The binder covers a surface of helices, strands and loops on a bacterial AraC effector-binding domain-containing protein. Aromatic and aliphatic side chains make up much of this surface, with glutamates and glutamines scattered among them.

Target sequence: MPNIQKVDIESKIIKGLQVRTKNSDEMNTNTQKIAPLWERFFQEVLPNLAEASTVYGVYLNYESDVMGEYDLLVGTKELEDGGELLSVTIEAGRYLVFSAKGELPQAIIEAWQQVWAYFDDPSIDERRAYETDFELYTSATEAKIYIGVHYF

The starting design is a 94-residue minibinder with four helices, the first and third of which supply most of the interface: SLDEQILEFLLETLERMKKFFENNPKVAALFDPNGDGDGDGEAAKKDAALSEIADPYFFVLMVTPFLQLMSERSYKKVLKAYEKLVEHVKELAQ

Predicted structure:
């Protein structure tokens, strides 16, 4: 049963808190960026979010692939410009959508495992574009992972 | 081993987050499951609903860089520690 959809999307602007990191830096307390990003998010953004806000996590500006540097922004479309908030563009294009329903965080972790399993299969027609990828959270029981792709 | 290094680091990161909430009671209050604080019930209720989305999202972003490098056993230990952190933060919020 496929829970993978192919969609074309238009560009979107997301505003939020942004860091630049790489996975190896995330293994060192002196260089990690993601945990401090979330501390700032909890202090500065979460208290001011509108109740109906949709939370995005956006991966962009890839140096190469997942092994290189990348930017991560956590934000919404509903935030106003101000202070330390930055804006990023989710690039228009073709995406594969991996849906997660069920108890979080486990459902999302399973969806990421599906992403990796899909792209490890040598028979597929797609390859990751490494332009923008994003997670979209709409409730405590539903989220989607959008992976930007090109066709071979 | 790399698996053990990742496990140790993620547990250390969860401990960092625990201390963060302990040192920031206004932030911890956003996670009050009842949301019935005197004089600010509407704001507290709104924040509690949004915290149900932000909590698991934090965990996902923390583990995703390493998930393919971890054993299932190590992942389950991290998940269990995260669940204890969530309960601790709810206790702090009360």
């Amino acid at each position: 049963m496929p829970n993978i959809q192919k969609v074309d999307i238009e560009s979107k602007i997301i505003k939020g808190l942004q860091v630049r990191t790489k996975n190896s830096d995330e293994m060192n307390t002196n260089t990690q960026k993601i945990a401090p990003l979330w501390e700032r998010f909890f202090q500065e953004v979460l208290p001011n979010l509108a109740e109906a806000s949709t939370v995005y996590g956006v991966y962009l500006n890839y140096e190469s692939d997942v092994m290189g540097e990348y930017d991560l922004l956590v934000g919404t479309k509903e935030l106003e410009d101000g202070g330390e908030l930055l804006s990023v563009t989710i690039e228009a294009g073709r995406y594969l959508v991996f849906s997660a329903k069920g108890e979080l965080p486990q459902a999302i972790i399973e969806a990421w495992q599906q992403v990796w399993a899909y792209f490890d299969d040598p028979s597929i027609d797609e390859r990751r574009a490494y332009e923008t990828d994003f997670e979209l959270y709409t409730s405590a029981t539903e989220a989607k992972i959008y992976i930007g792709v090109h066709y071979f | 081993s790399l698996d053990e290094q990742i496990l140790e680091f993620l547990l250390e990161t969860l401990e960092r987050m625990k201390k963060f909430f302990e040192n920031n009671p206004k932030v911890a209050a956003l996670f009050d499951p009842n949301g019935d604080g005197d004089g600010d019930g509407e704001a507290a209720k709104k924040d509690a609903a949004l915290s149900e989305i932000a909590d698991p999202y934090f965990f996902v972003l923390m583990v995703t860089p390493f998930l393919q490098l971890m054993s299932e056993r190590s992942y389950k230990k991290v998940l269990k520690a995260y669940e204890k952190l969530v309960e601790h933060v709810k206790e702090l919020a009360q």

All structures and binding changes described here are computed predictions, not measurements. Each design makes substitutions in the incumbent, the best binder so far, and is compared with it.

## Design 1: positions 16 and 57

Following the introduction of serine in place of Arg16 and isoleucine in place of Tyr57, predicted binding is greatly reduced. In the incumbent, Arg16 on helix 1 hydrogen-bonds to target Gln32 and forms a salt bridge with Glu39. Tyr57, on helix 3, lies against target Trp38 and hydrogen-bonds to a strand's backbone. The variant has no reliable pose, and neither substitution can be blamed alone.

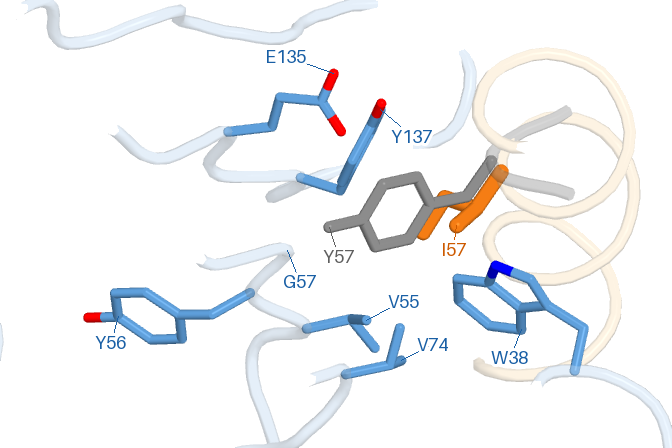
Isoleucine (orange) in place of binder Tyr57 (gray), with target residues including Trp38, Val55 and Tyr137 in blue. Only one of the repeated predictions is pictured each time, with dashes for its possible hydrogen bonds; a bond that most other predictions lack is treated as absent in the text.

## Design 2: positions 20 and 47

With asparagine in place of Phe20 and tyrosine in place of Asp47, modelled binding suffers badly. Phe20 rests against target Glu39, Phe42 and Gln43, whereas Asp47 only grazes target Leu46 and Pro47. Trading an aromatic ring for a small amide may cost nonpolar contact, but the new complex is too uncertain to show this.

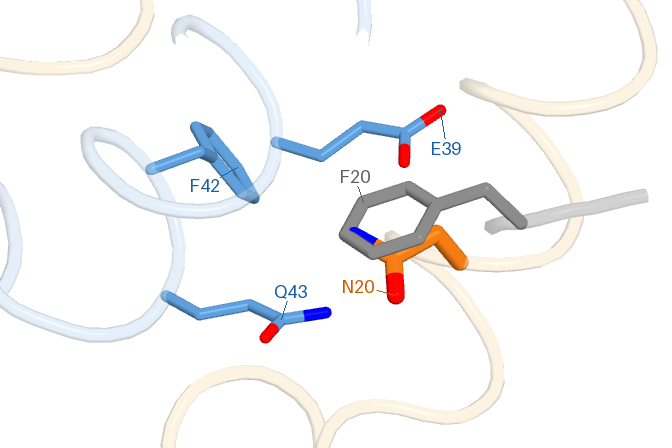
Asparagine in place of binder Phe20, beside target Glu39, Phe42 and Gln43.

## Design 3: positions 16 and 46

Should the binder carry alanine in place of Arg16 and arginine in place of Lys46, its affinity is expected to fall steeply. Position 46, which touches target Glu51, keeps its positive charge, while alanine cannot reproduce the polar bonds of Arg16. That makes position 16 the likelier cause, though there is no dependable pose to check.

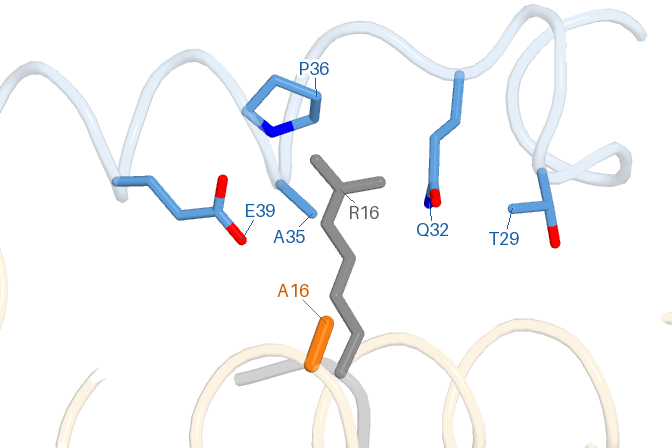
Alanine in place of binder Arg16, overlaid on the incumbent's pose near target Gln32, Pro36 and Glu39.

## Design 4: positions 13 and 60

In short, the prediction for tyrosine in place of Thr13 and leucine in place of Val60 is much worse. Thr13 brushes target Gln32 and Ala35, and Val60 sits against target Pro105 and Ile108. Both replacements are larger, so crowding is plausible, but the variant cannot be placed with confidence.

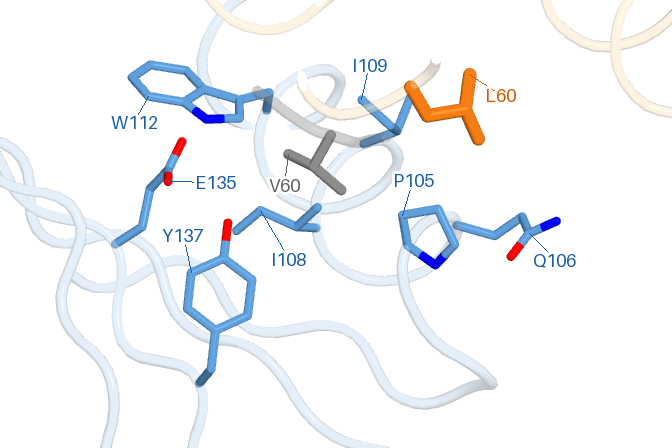
Leucine in place of binder Val60, near target Pro105, Ile108 and Ile109.

## Design 5: positions 17 and 60

With arginine in place of Met17 and phenylalanine in place of Val60, computed binding is far worse. Met17 lies against target Glu39 and Phe42. Arginine might pair with the glutamate but is a less hydrophobic neighbour for the ring, and position 60 again gains bulk. No trustworthy pose separates these effects, and the starting design remains the incumbent.

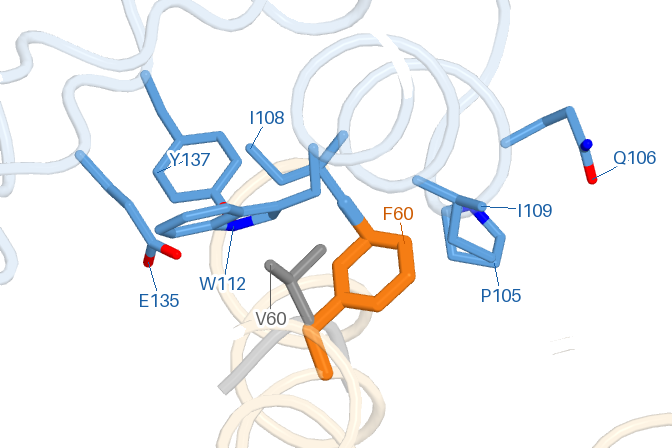
Phenylalanine in place of binder Val60, near target Pro105, Ile108 and Trp112.

## Design 6: position 61

Following a switch to histidine in place of Leu61, predicted binding is greatly enhanced. Leucine at this helix 3 position touches target Trp38 and Leu72. Histidine keeps those contacts and adds hydrogen bonds to target Trp38, Tyr59 and Glu135. Nearby, binder Tyr57 shifts its hydrogen bonding along the target's backbone.

Histidine's ring can both donate and accept hydrogen bonds, so it probably satisfies polar groups that leucine could only cover. This design becomes the incumbent.

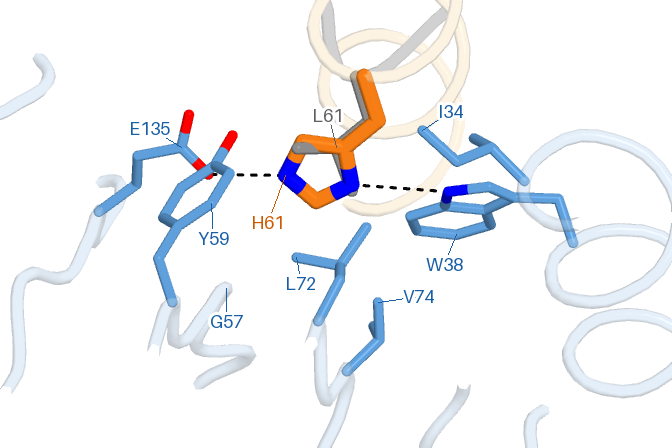
Histidine in place of binder Leu61, among target Trp38, Tyr59, Leu72 and Glu135.

## Design 7: positions 16 and 30

As for valine in place of Arg16 and proline in place of Leu30, modelled binding suffers severely, and no credible pose emerges. Valine cannot keep the salt bridge to target Glu39. Leu30 covers target Leu46 and Pro47 from helix 2, which proline, lacking a backbone amide hydrogen, could distort. Either substitution might be responsible, and both are dropped.

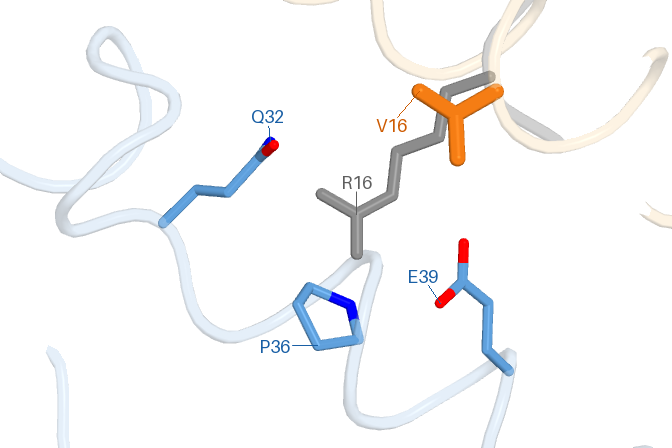
Valine in place of binder Arg16, overlaid on the incumbent's pose near target Gln32, Pro36 and Glu39.

## Design 8: position 47

Should the binder carry lysine in place of Asp47, its affinity is expected to hold roughly steady. The aspartate has no persistent partner on the target, while the longer lysine hydrogen-bonds to the backbone of target Leu46, Pro47 and Leu49. These bonds may only repay the cost of displacing water and ordering a flexible side chain. The incumbent stays.

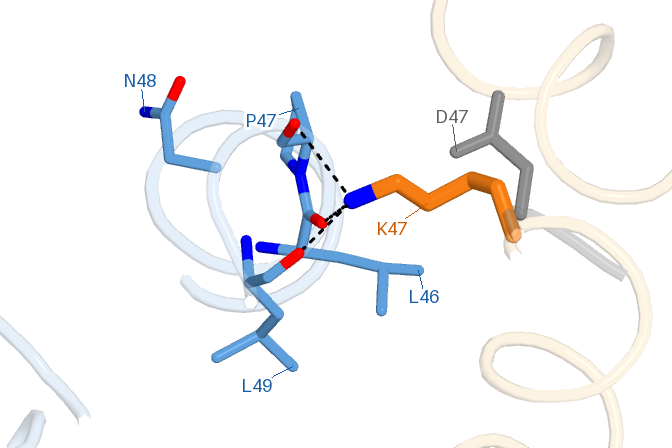
Lysine in place of binder Asp47, beside target Leu46, Pro47, Asn48 and Leu49.

## Design 9: position 57

In a word, the prediction for phenylalanine in place of Tyr57 is neutral. The hydrogen bonds to the target's backbone disappear, but the ring still meets target Trp38, Val55 and Tyr137. The hydroxyl therefore seems to add little here. The incumbent keeps its tyrosine.

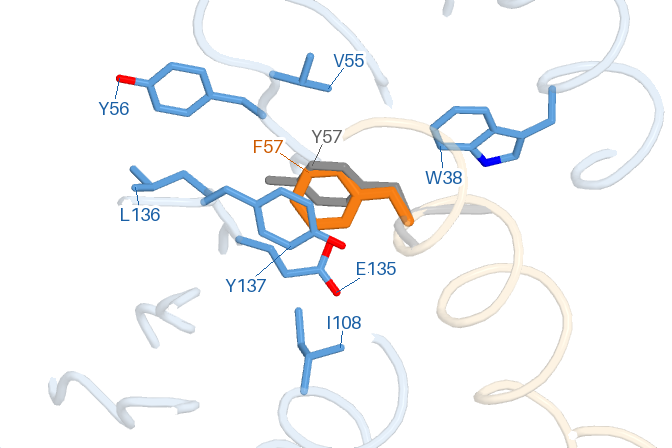
Phenylalanine in place of binder Tyr57, with target Trp38, Val55, Glu135 and Tyr137.

## Design 10: position 55

With leucine in place of Asp55, computed binding is better. Aspartate hardly reaches target Phe42 from helix 3, whereas leucine settles against it, as does the neighbouring binder Ala54. A nonpolar side chain probably suits this aromatic patch better than a carboxylate, which prefers water. Although some contacts lapse elsewhere, Leu55 joins His61 in the incumbent.

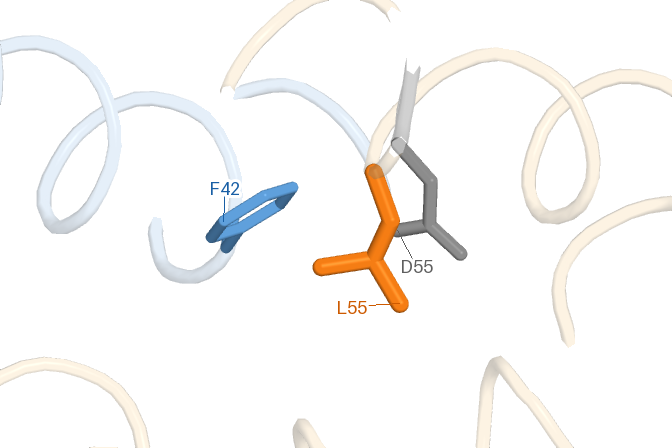
Leucine in place of binder Asp55, next to target Phe42.

## Design 11: position 57

Following a change to alanine in place of Tyr57, predicted binding is essentially unaltered. Alanine still touches target Trp38 and Tyr137 but gives up the tyrosine's other contacts, including its hydrogen bonds. The contacts do not explain this tolerance, a reminder that a well-connected residue can be dispensable. The substitution is not carried forward.

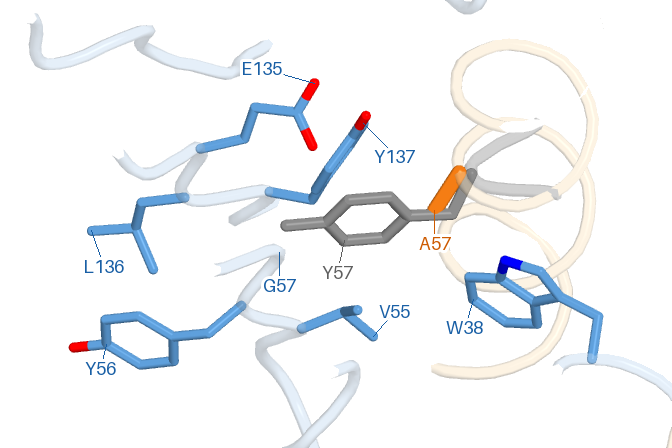
Alanine in place of binder Tyr57, with target Trp38, Val55 and Tyr137.

## Design 12: position 83

As for arginine in place of Glu83, modelled binding is about the same. Glutamate on helix 4 makes no lasting target contact, while arginine forms a salt bridge with target Glu103. Water may screen this pair enough to leave little net benefit. The incumbent is unchanged.

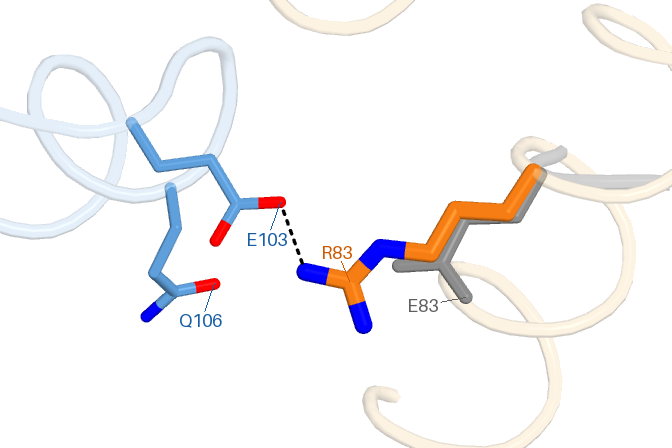
Arginine in place of binder Glu83, near target Glu103 and Gln106.

## Design 13: positions 47 and 56

Should the binder carry lysine in place of Asp47 and alanine in place of Pro56, its affinity is expected to rise. Lys47 again bonds to the backbone of target Leu46, Pro47 and Leu49, and Ala56 keeps the proline's contacts with target Leu104 and Pro105.

Because lysine alone is neutral in design 8, the gain may come from relieving helix 3 of a proline. Alanine is never tested alone, however, and the incumbent has since gained Leu55, so the credit belongs to the pair. Both are carried forward.

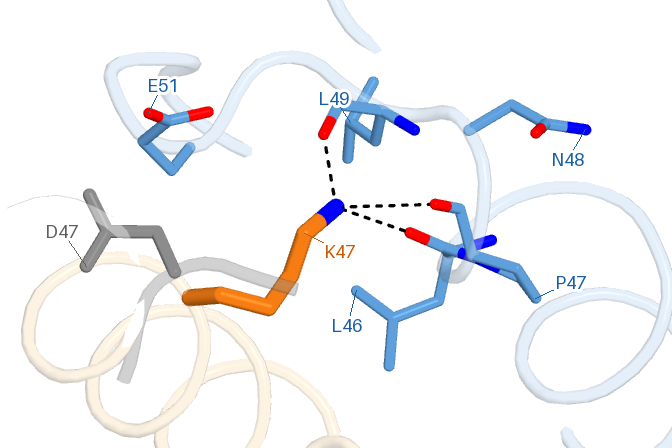
Lysine in place of binder Asp47, near target Leu46, Pro47, Leu49 and Glu51.

## Design 14: position 20

Summed up in a word, the forecast for leucine in place of Phe20 is neutral. Leucine stays against target Glu39 and Gln43 but loses Phe42, so a smaller nonpolar group appears sufficient. Binder Arg16 also loses its salt bridge to target Glu39, suggesting that this bond is not essential here. The incumbent retains Phe20.

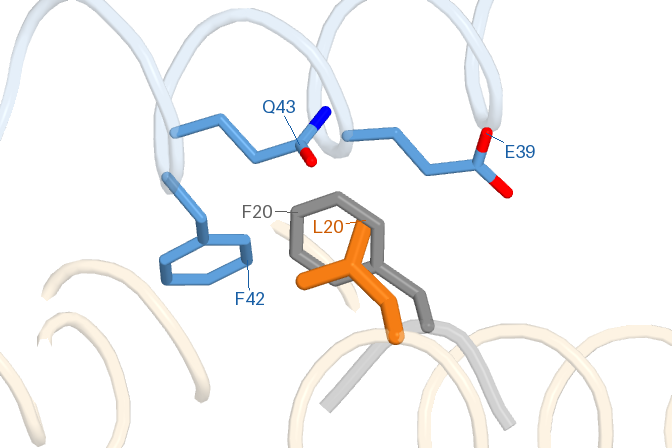
Leucine in place of binder Phe20, beside target Glu39, Phe42 and Gln43.

## Design 15: position 31

With methionine in place of Phe31, computed binding is largely unaffected. In the incumbent this helix 2 residue only skims target Phe42, and methionine makes no consistent contact. There is apparently little to lose, and the incumbent stands.

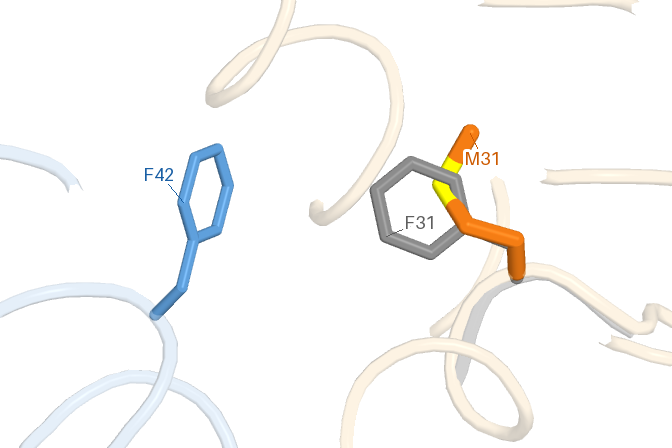
Methionine in place of binder Phe31, with target Phe42.

## Design 16: positions 30 and 82

Following the introduction of methionine in place of Leu30 and histidine in place of Tyr82, predicted binding is much the same. Methionine still covers target Leu46 and Pro47, and histidine still offers a ring to target Pro105. Preserved packing plausibly accounts for the result, and neither substitution is kept.

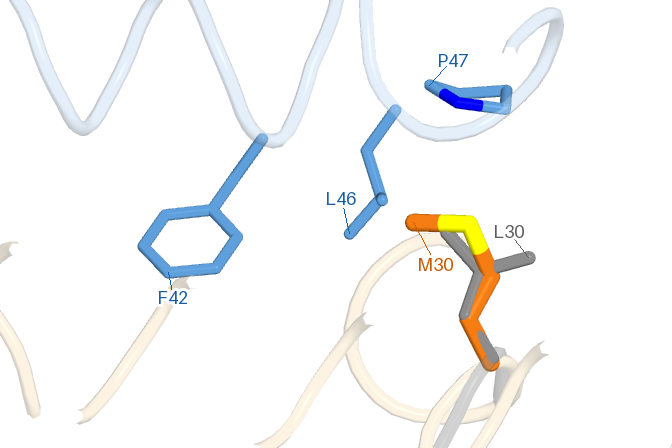
Methionine in place of binder Leu30, near target Phe42, Leu46 and Pro47.

## What the predictions favor

The best overall is design 13, which carries Lys47, Leu55, Ala56 and His61. It has a confidently modelled interface and is predicted to bind far better than the start.

Final sequence: SLDEQILEFLLETLERMKKFFENNPKVAALFDPNGDGDGDGEAAKKKAALSEIALAYFFVHMVTPFLQLMSERSYKKVLKAYEKLVEHVKELAQ

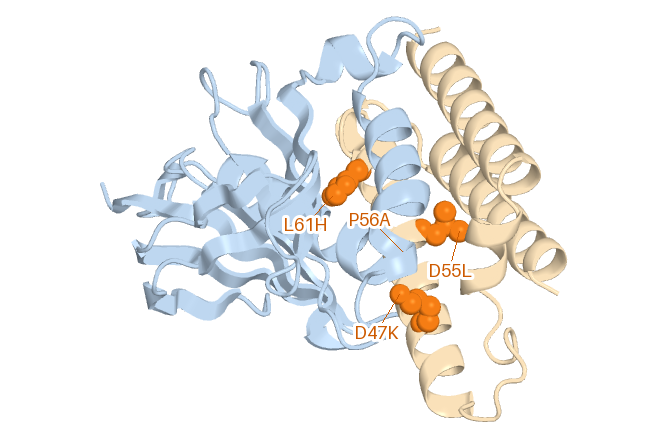
The final complex, with the target pale blue, the binder pale orange and side chains that differ from the start as orange spheres.

The predictions favor a helix 3 matched to the target's mixed chemistry. The clearest preference is for histidine at binder position 61, where packing combines with hydrogen bonds to target Trp38, Tyr59 and Glu135. Next come nonpolar leucine at 55, against target Phe42, and helix-friendly alanine at 56 together with lysine at 47.

It is prudent to keep binder Arg16, Met17, a compact Val60 and nonpolar side chains at 20 and 30. Designs that shorten 16, charge 17, make 20 polar, put proline at 30 or enlarge 60 all fare far worse in the predictions, although each carries a second substitution that may share the blame.

With His61 present, binder position 57 tolerates phenylalanine or alanine, and 31, 82 and 83 accept the replacements tried. Added polar bonds from position 47 or 83 alone bring no clear predicted gain, so the polar contacts most worth seeking appear to be those that also pack closely around target Trp38.